The target is an XRE family transcriptional regulator from Pseudomonadota.

Target sequence: MGEAMSDGKMVPPPEQVKATREAIQIVLGLKITAAQDWCAAALHTSRRSFQQWETGDRSMHPAFFELLKIKVALIEHT

Starting nanobody, numbered sequentially along the chain: QVQLQESGGGLVQAGGSLRLSCAASGSLDARNFVGWYRQAPGKQRELVAVILSKKPNQADSVKGRFTISRDNAKNTVYLQMDSLRPEDTAVYYCNAEGWGDGYLDYWGQGTQVTVSS

Here is the predicted structure of the unmutated complex.
């Protein structure tokens, strides 16, 4: 369900943020909180902030989501 | 705009195999995240396999039995399911996410897989 815009770009729905973290769990073999820590570190933010984006308690700025996707894609360059 | 259509589900005996296909009606960027989810009655939807870019990855619950693959030339994603078990019974959904600005989330209608003991 497409939601709000921020600076003319779509705000990622919380379920897409969660889906990306779930994919990290599978790719890197991490449990939930370790994967949240990985994502938070990739974005130079806290686990708490990332968790809030996952639940929808706070909106994730699209720039953070774009950076996350870029860094996830880089995993496969090993 | 992309539409996804799953096929290949059905009834199979335990120990058997099925290959699910997910055809995209529009163009998928080769960099789209693609995945297979499943949902059994009374359970939450579970991600079972994903390709973030090129490398297939499978969840621990299906590792060694399921393999996701992607054929960019045919605009199709596959899930090869081997050594099927009754607990694999579920509706299987393919999913694709966009890359870049305006990430889009595309889902198929689902295909039923039933594994009899």
């Amino acid at each position: 369900m497409g939601e709000a815009m921020s600076d003319g770009k779509m705000v990622p729905p919380p379920e897409q943020v969660k889906a990306t973290r779930e994919a990290i769990q599978i790719v890197l073999g991490l449990k939930i909180t370790a994967a949240q820590d990985w994502c938070a570190a990739a974005l130079h933010t806290s686990r708490r902030s990332f968790q809030q984006w996952e639940t929808g308690d706070r909106s994730m700025h699209p720039a953070f989501f774009e950076l996350l996707k870029i860094k996830v894609a880089l995993i496969e360059h090993t | 705009q992309v539409q996804l259509q799953e096929s290949g589900g059905g009834l199979v005996q335990a120990g058997g195999s099925l290959r699910l296909s997910c055809a995209a009606s529009g163009s998928l960027d080769a960099r789209n995240f693609v995945g297979w989810y499943r949902q059994a009655p009374g359970k939450q939807r579970e991600l079972v396999a994903v390709i973030l870019s090129k490398k297939p990855n499978q969840a621990d619950s299906v590792k060694g039995r399921f393999t996701i693959s992607r054929d960019n030339a045919k605009n199709t994603v596959y899930l090869q399911m081997d050594s099927l078990r009754p607990e694999d019974t579920a509706v299987y959904y393919c999913n694709a996410e966009g890359w870049g600005d305006g990430y889009l989330d595309y889902w198929g209608q689902g295909t039923q897989v039933t594994v009899s003991s």

All structures here are computed models, and the binding outcomes drawn from them are predictions rather than measurements.

## Design 1: G100S

G100S, in the binder's CDR3, is expected to leave affinity about where it starts. Neither glycine nor serine holds a lasting contact with the target, so the added hydroxyl has no evident partner there. Nearby, binder Y103 stops resting against target E66 and K69, at no apparent cost. The starting nanobody remains the current lead.

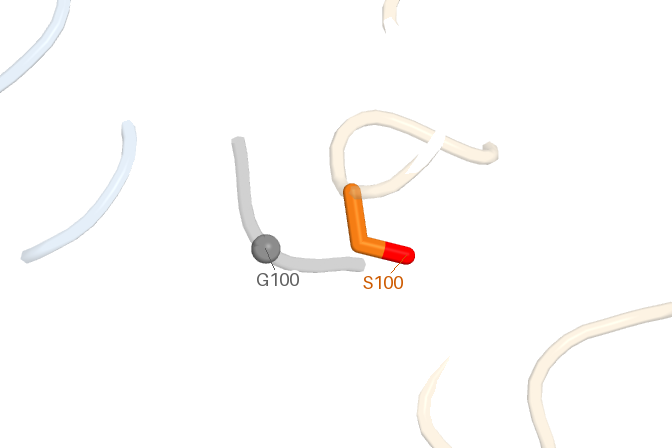
Binder change G100S, with the old residue in gray and the new in orange; target residues, blue in close-ups, are too distant to appear here. Only one of the repeated predictions is pictured each time, with dashes for its possible hydrogen bonds; the text counts only contacts that most of the models share.

## Design 2: Y103G

With Y103G in CDR3, predicted binding is about the same. The tyrosine lies against target F65, E66 and K69, and glycine keeps none of those contacts. The binder also shifts, and its L52 comes away from target V27. The contacts don't explain why losing so large a side chain is tolerated. The change is not kept.

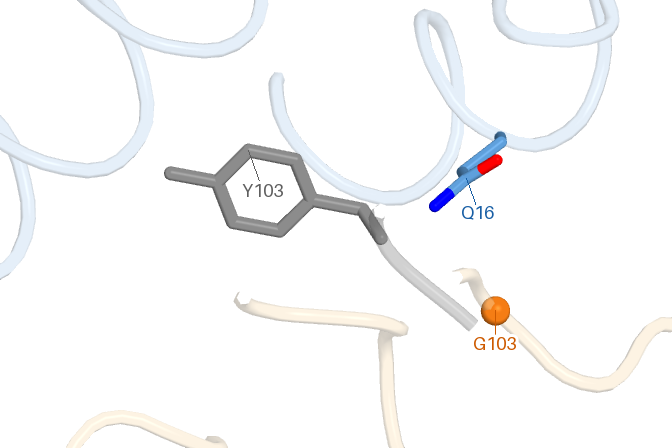
Y103G near target Q16, with the old binder superimposed on the new pose.

## Design 3: N57D + D101K

N57D + D101K is expected to reduce affinity sharply. In the current lead, CDR2 residue N57 sits against target V27, while CDR3 residue D101 only grazes target K9. The variant cannot be placed reliably on the target, so there are no new contacts to interpret.

A carboxylate beside valine could be costly to shield from water, and a lysine near target K9 could be repelled. This design cannot separate the two possibilities, and both changes are dropped.

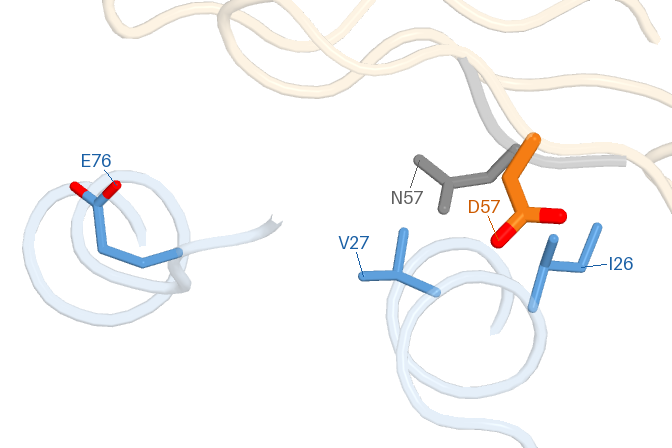
N57D with target I26, V27 and E76.

## Design 4: W99F

W99F makes no appreciable difference to expected affinity. The CDR3 tryptophan leans on target I70, whereas the smaller phenylalanine meets target A73, and binder L52 picks up target I75. This looks like an even trade of hydrophobic contacts. The current lead keeps W99.

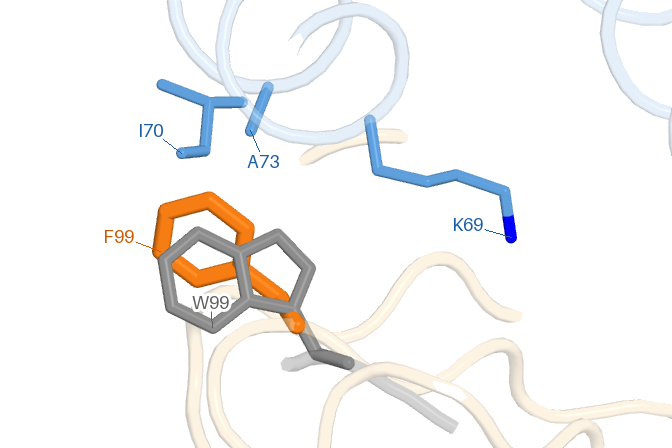
W99F with target K69, I70 and A73.

## Design 5: D101G + D105N

The CDR3 pair D101G + D105N is expected to enhance affinity. Position 101 gives up its marginal contact with target K9, and N105 rests on target Q16 as the aspartate did. The pose shifts as well: binder E97 gains a hydrogen bond to target Q16, and binder Y103 exchanges target E66 and K69 for M10 and V11.

Removing two negative charges and adding a flexible glycine may let the loop settle with its tyrosine in more hydrophobic surroundings. Neither change can take the credit alone, and both go into the new lead.

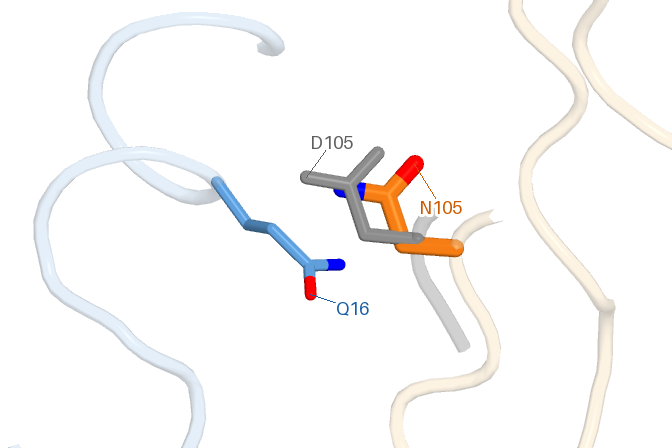
D105N beside target Q16.

## Design 6: S53Y

S53Y, in CDR2, is predicted to bind about as well as the current lead. Serine hydrogen-bonds through its backbone to target E76, while tyrosine lies against target A73 and E76. Binder F33 gains target A23 but loses K69, and the bond from binder E97 to target Q16 disappears. The gains and losses may simply cancel, and S53 stays.

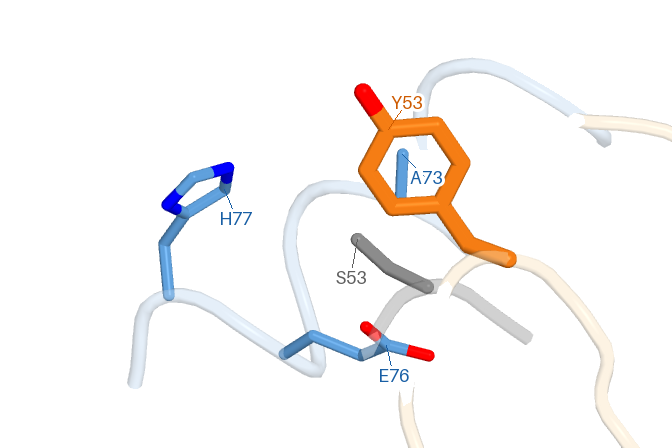
S53Y with target A73, E76 and H77.

## Design 7: E97Q

The E97Q design is expected to be a stronger binder. This CDR3 glutamate hydrogen-bonds to target Q16, whereas glutamine only brushes target Q16 and A19. Binder F33 moves from target K69 to A19 and A23, and binder Y103 loses touch with target P62.

Direct contacts at position 97 don't account for the gain. Glutamate forms a salt bridge with target K69 in the starting model, but a neutral amide of similar size may be easier to bury in the interface. E97Q joins D101G + D105N in the current lead.

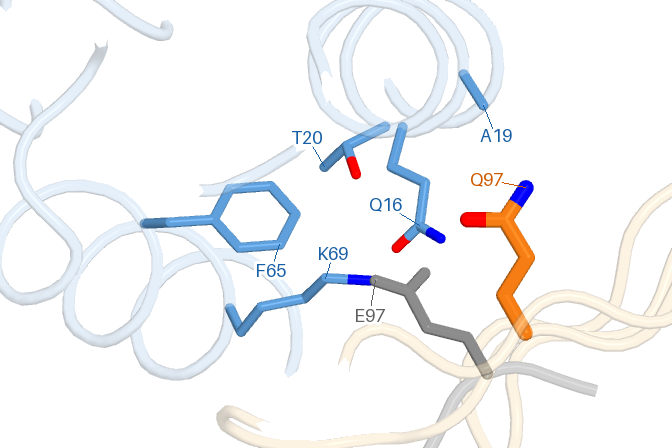
E97Q among target Q16, A19, T20, F65 and K69.

## Design 8: F33I

F33I, in CDR1, is expected to enhance affinity. The phenylalanine presses against target A19 and A23, while isoleucine makes only glancing contact with target K69 and V72. Elsewhere, binder L52 reaches target I75, and the backbone of binder G98 hydrogen-bonds to target K69.

A plausible reading is that the smaller hydrophobic side chain makes room for CDR2 and CDR3 to seat more closely. If so, a residue can help by touching less itself. F33I is carried forward.

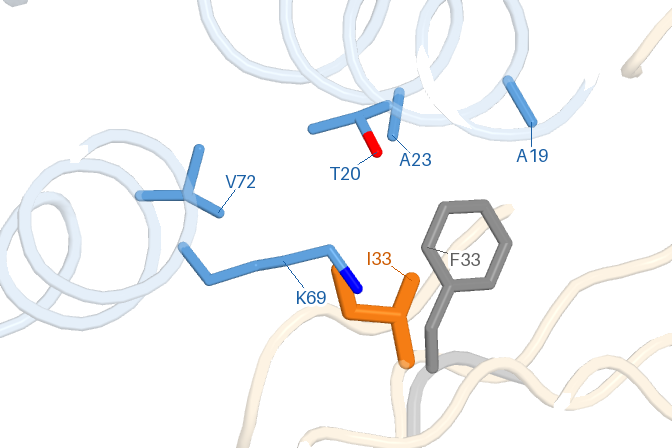
F33I with target A19, T20, A23, K69 and V72.

## Design 9: K55R

Expected affinity holds steady with K55R. Either residue at this CDR2 position lies against target E76 and hydrogen-bonds to it through the backbone. Arginine preserves the positive charge and long side chain but adds no new interaction, so an even result makes chemical sense. The current lead retains K55.

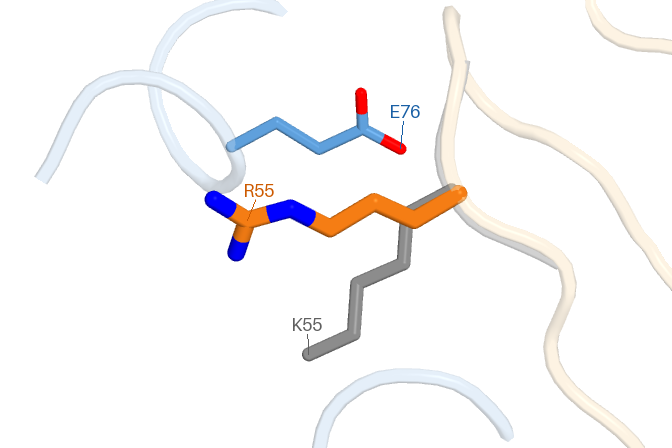
K55R beside target E76.

## Design 10: N57L + G101S

N57L + G101S is expected to give a much weaker binder. Beforehand, binder N57 contacts target V27 and binder G101 has no lasting partner. Afterward, the model offers no trustworthy binding arrangement.

Leucine might seem a natural match for valine, but this is the second large predicted loss involving N57. Its small, neutral amide may support the local shape of CDR2, although G101S could also contribute. Neither change is kept.

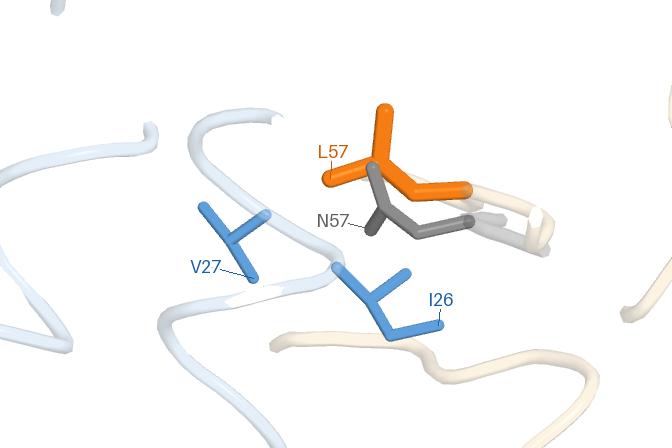
N57L with target I26 and V27.

## Design 11: K54R + N57I

Combining K54R + N57I in CDR2 is expected to reduce affinity greatly. In the current lead, the backbone of binder K54 bonds to target E76 and binder N57 meets target V27. The variant's placement is too uncertain to say what replaces these contacts.

Suspicion again falls on position 57, where a branched hydrophobe replaces a polar amide, though this pair alone cannot clear K54R. The current lead stands.

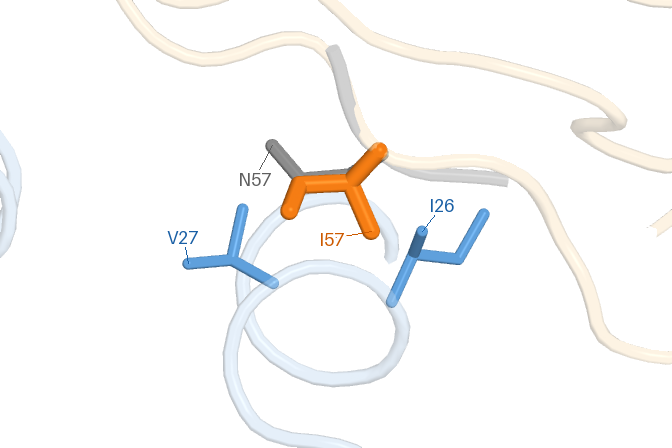
N57I with target I26 and V27.

## Design 12: G100S

G100S, now made on the current lead, again leaves predicted affinity essentially unchanged. Position 100 has no persistent target contact as either residue. Binder Y103 loses a backbone hydrogen bond to target Q16, which suggests that the loop can absorb small rearrangements. G100 stays.

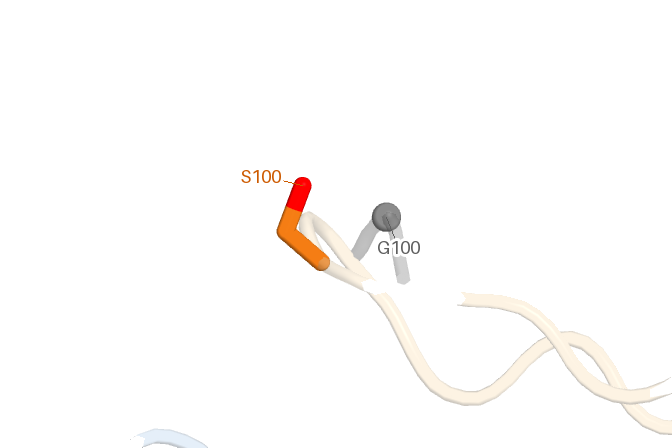
G100S, with no target residue near enough to show.

## Design 13: K54R + G100S

K54R + G100S is expected to be neither a stronger nor a weaker binder. R54 keeps the backbone hydrogen bond to target E76, and S100, like glycine, finds no steady partner. As with G100S alone, the backbone bond from binder Y103 to target Q16 is lost. The pair is not adopted.

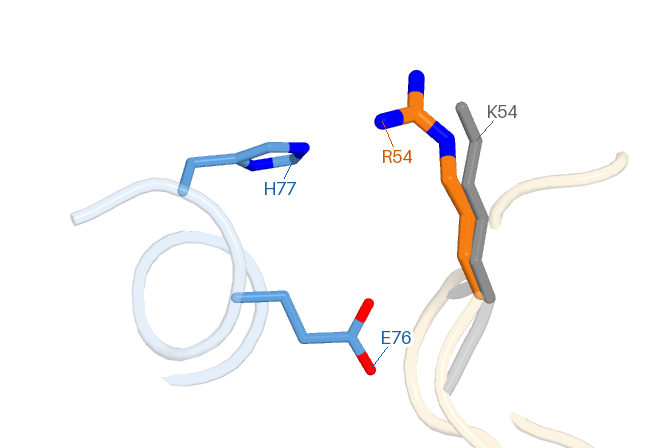
K54R with target E76 and H77.

## Design 14: K54R

On its own, K54R has little effect on predicted binding. The hydrogen bond to target E76 survives, as is reasonable for a main-chain interaction, while binder G98 loses its bond to target K69. K54 stays in the current lead.

This helps interpret design 11. Since arginine is tolerated on the same background, the large predicted loss there most likely comes from N57I, alone or in combination with it.

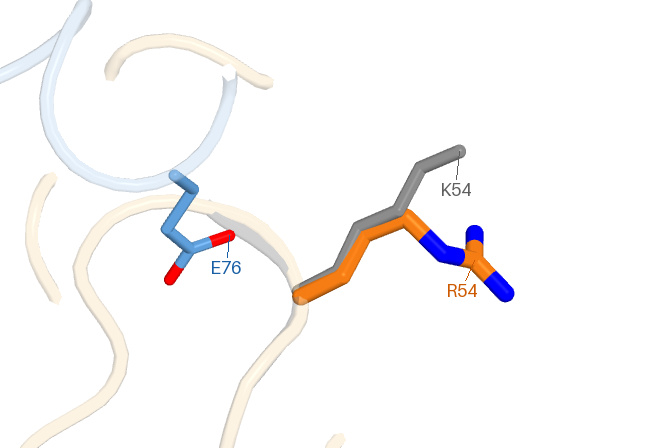
K54R beside target E76.

## Design 15: L52F + S53N

For L52F + S53N in CDR2, a large drop in affinity is expected. Binder L52 touches target V27, V72 and I75, and phenylalanine keeps only V27 and V72. Position 53 trades its backbone bond to target E76 for a hydrogen bond to the backbone of target A73. Binder V50 also leaves target A23, and binder K54 loses its bond to target E76.

The bulkier ring may fit poorly between the target's helices, or asparagine may pull the loop out of register. The two effects cannot be told apart here, and both changes are discarded.

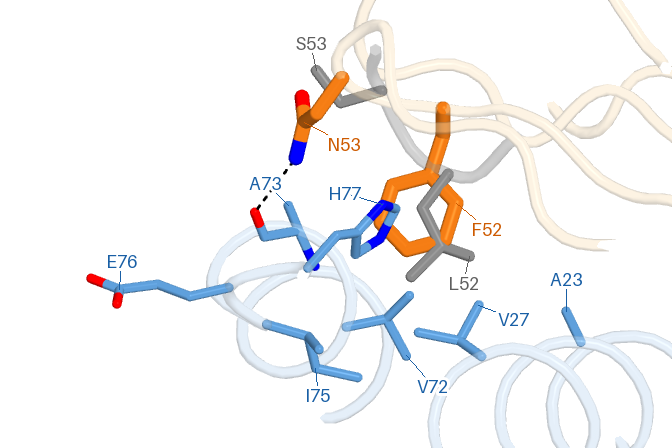
L52F + S53N with target A23, V27, V72, A73, I75, E76 and H77.

## Design 16: L104F

L104F, in CDR3, is expected to bind on a par with the current lead. Leucine just skims target Q16, and phenylalanine forms a backbone hydrogen bond to it, but binder Y103 loses its own bond to that residue. Binder Q97 also settles against target A19. The hydrogen bond seems merely to move along the loop, and L104 is retained.

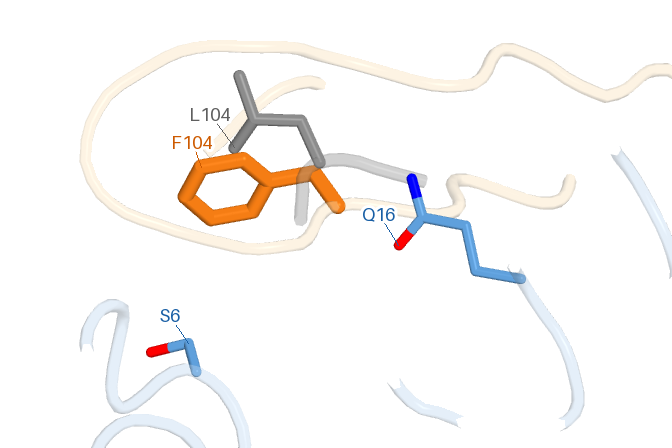
L104F with target S6 and Q16.

## Design 17: G101P

G101P is predicted to be neutral for affinity. Neither residue holds on to the target. Binder L104 gains a backbone bond to target Q16, while binder G98 loses its bond to target K69. Tolerance of a rigid proline suggests that glycine's flexibility is not essential here, which weakens that part of the explanation for design 5. The change is not kept.

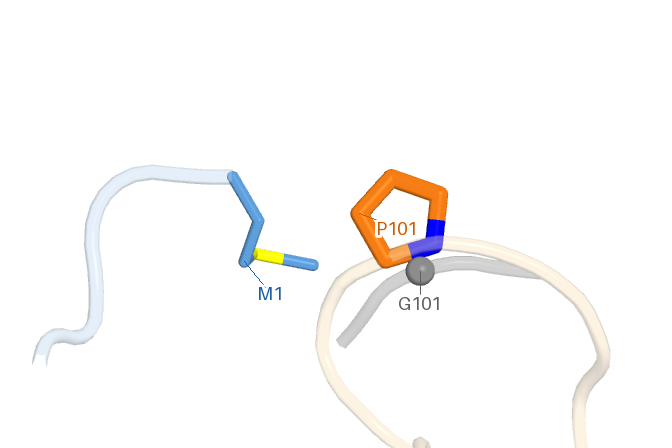
G101P with target M1.

## What the predictions favor

The best design overall is design 8, carrying F33I + E97Q + D101G + D105N. It is expected to be a much stronger binder than the starting nanobody, though its interface is modeled with only moderate confidence.

Final sequence: QVQLQESGGGLVQAGGSLRLSCAASGSLDARNIVGWYRQAPGKQRELVAVILSKKPNQADSVKGRFTISRDNAKNTVYLQMDSLRPEDTAVYYCNAQGWGGGYLNYWGQGTQVTVSS

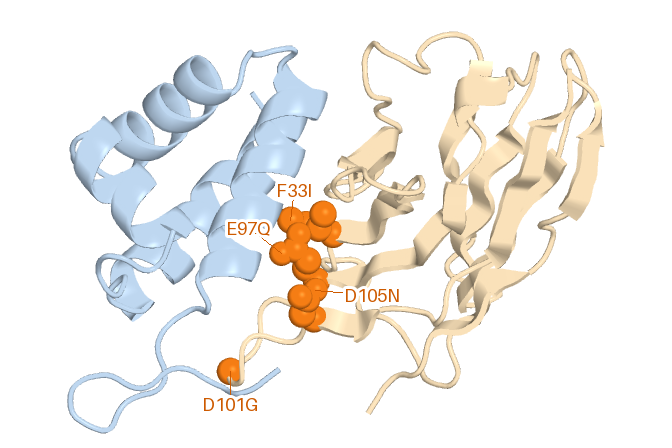
The final complex, with the target in pale blue, the binder in pale orange and the side chains that differ from the start as orange spheres.

The predictions favor aliphatic side chains over the target's hydrophobic helical surface. Binder L47, V50 and A59 together cover target A23 and I26, although none of them is varied here. Binder L52 bridges target V27, V72 and I75, and the backbone of binder residues 53 to 55 holds target E76. Arginine is tolerated at 54 or 55 and tyrosine at 53, without predicted gain.

In CDR3, the models favor neutral residues over the original acids: glutamine at 97 and, tested as a pair, glycine at 101 with asparagine at 105. Binder G98 and W99 meet target K69, and binder N105 rests on target Q16. Binder Y103 spreads over target M10 to P13 and F65, though its removal is tolerated in the starting design, so its importance is unproven. In CDR1, isoleucine is preferred to phenylalanine at 33.

The changes to avoid lie mainly in CDR2. L52F + S53N is strongly disfavored, as is every design that replaces binder N57, whether with an acid or a hydrophobe, although each of those also carries a second change. The predictions favor keeping leucine at 52 and asparagine at 57, with less bulk at 33 and less negative charge in CDR3.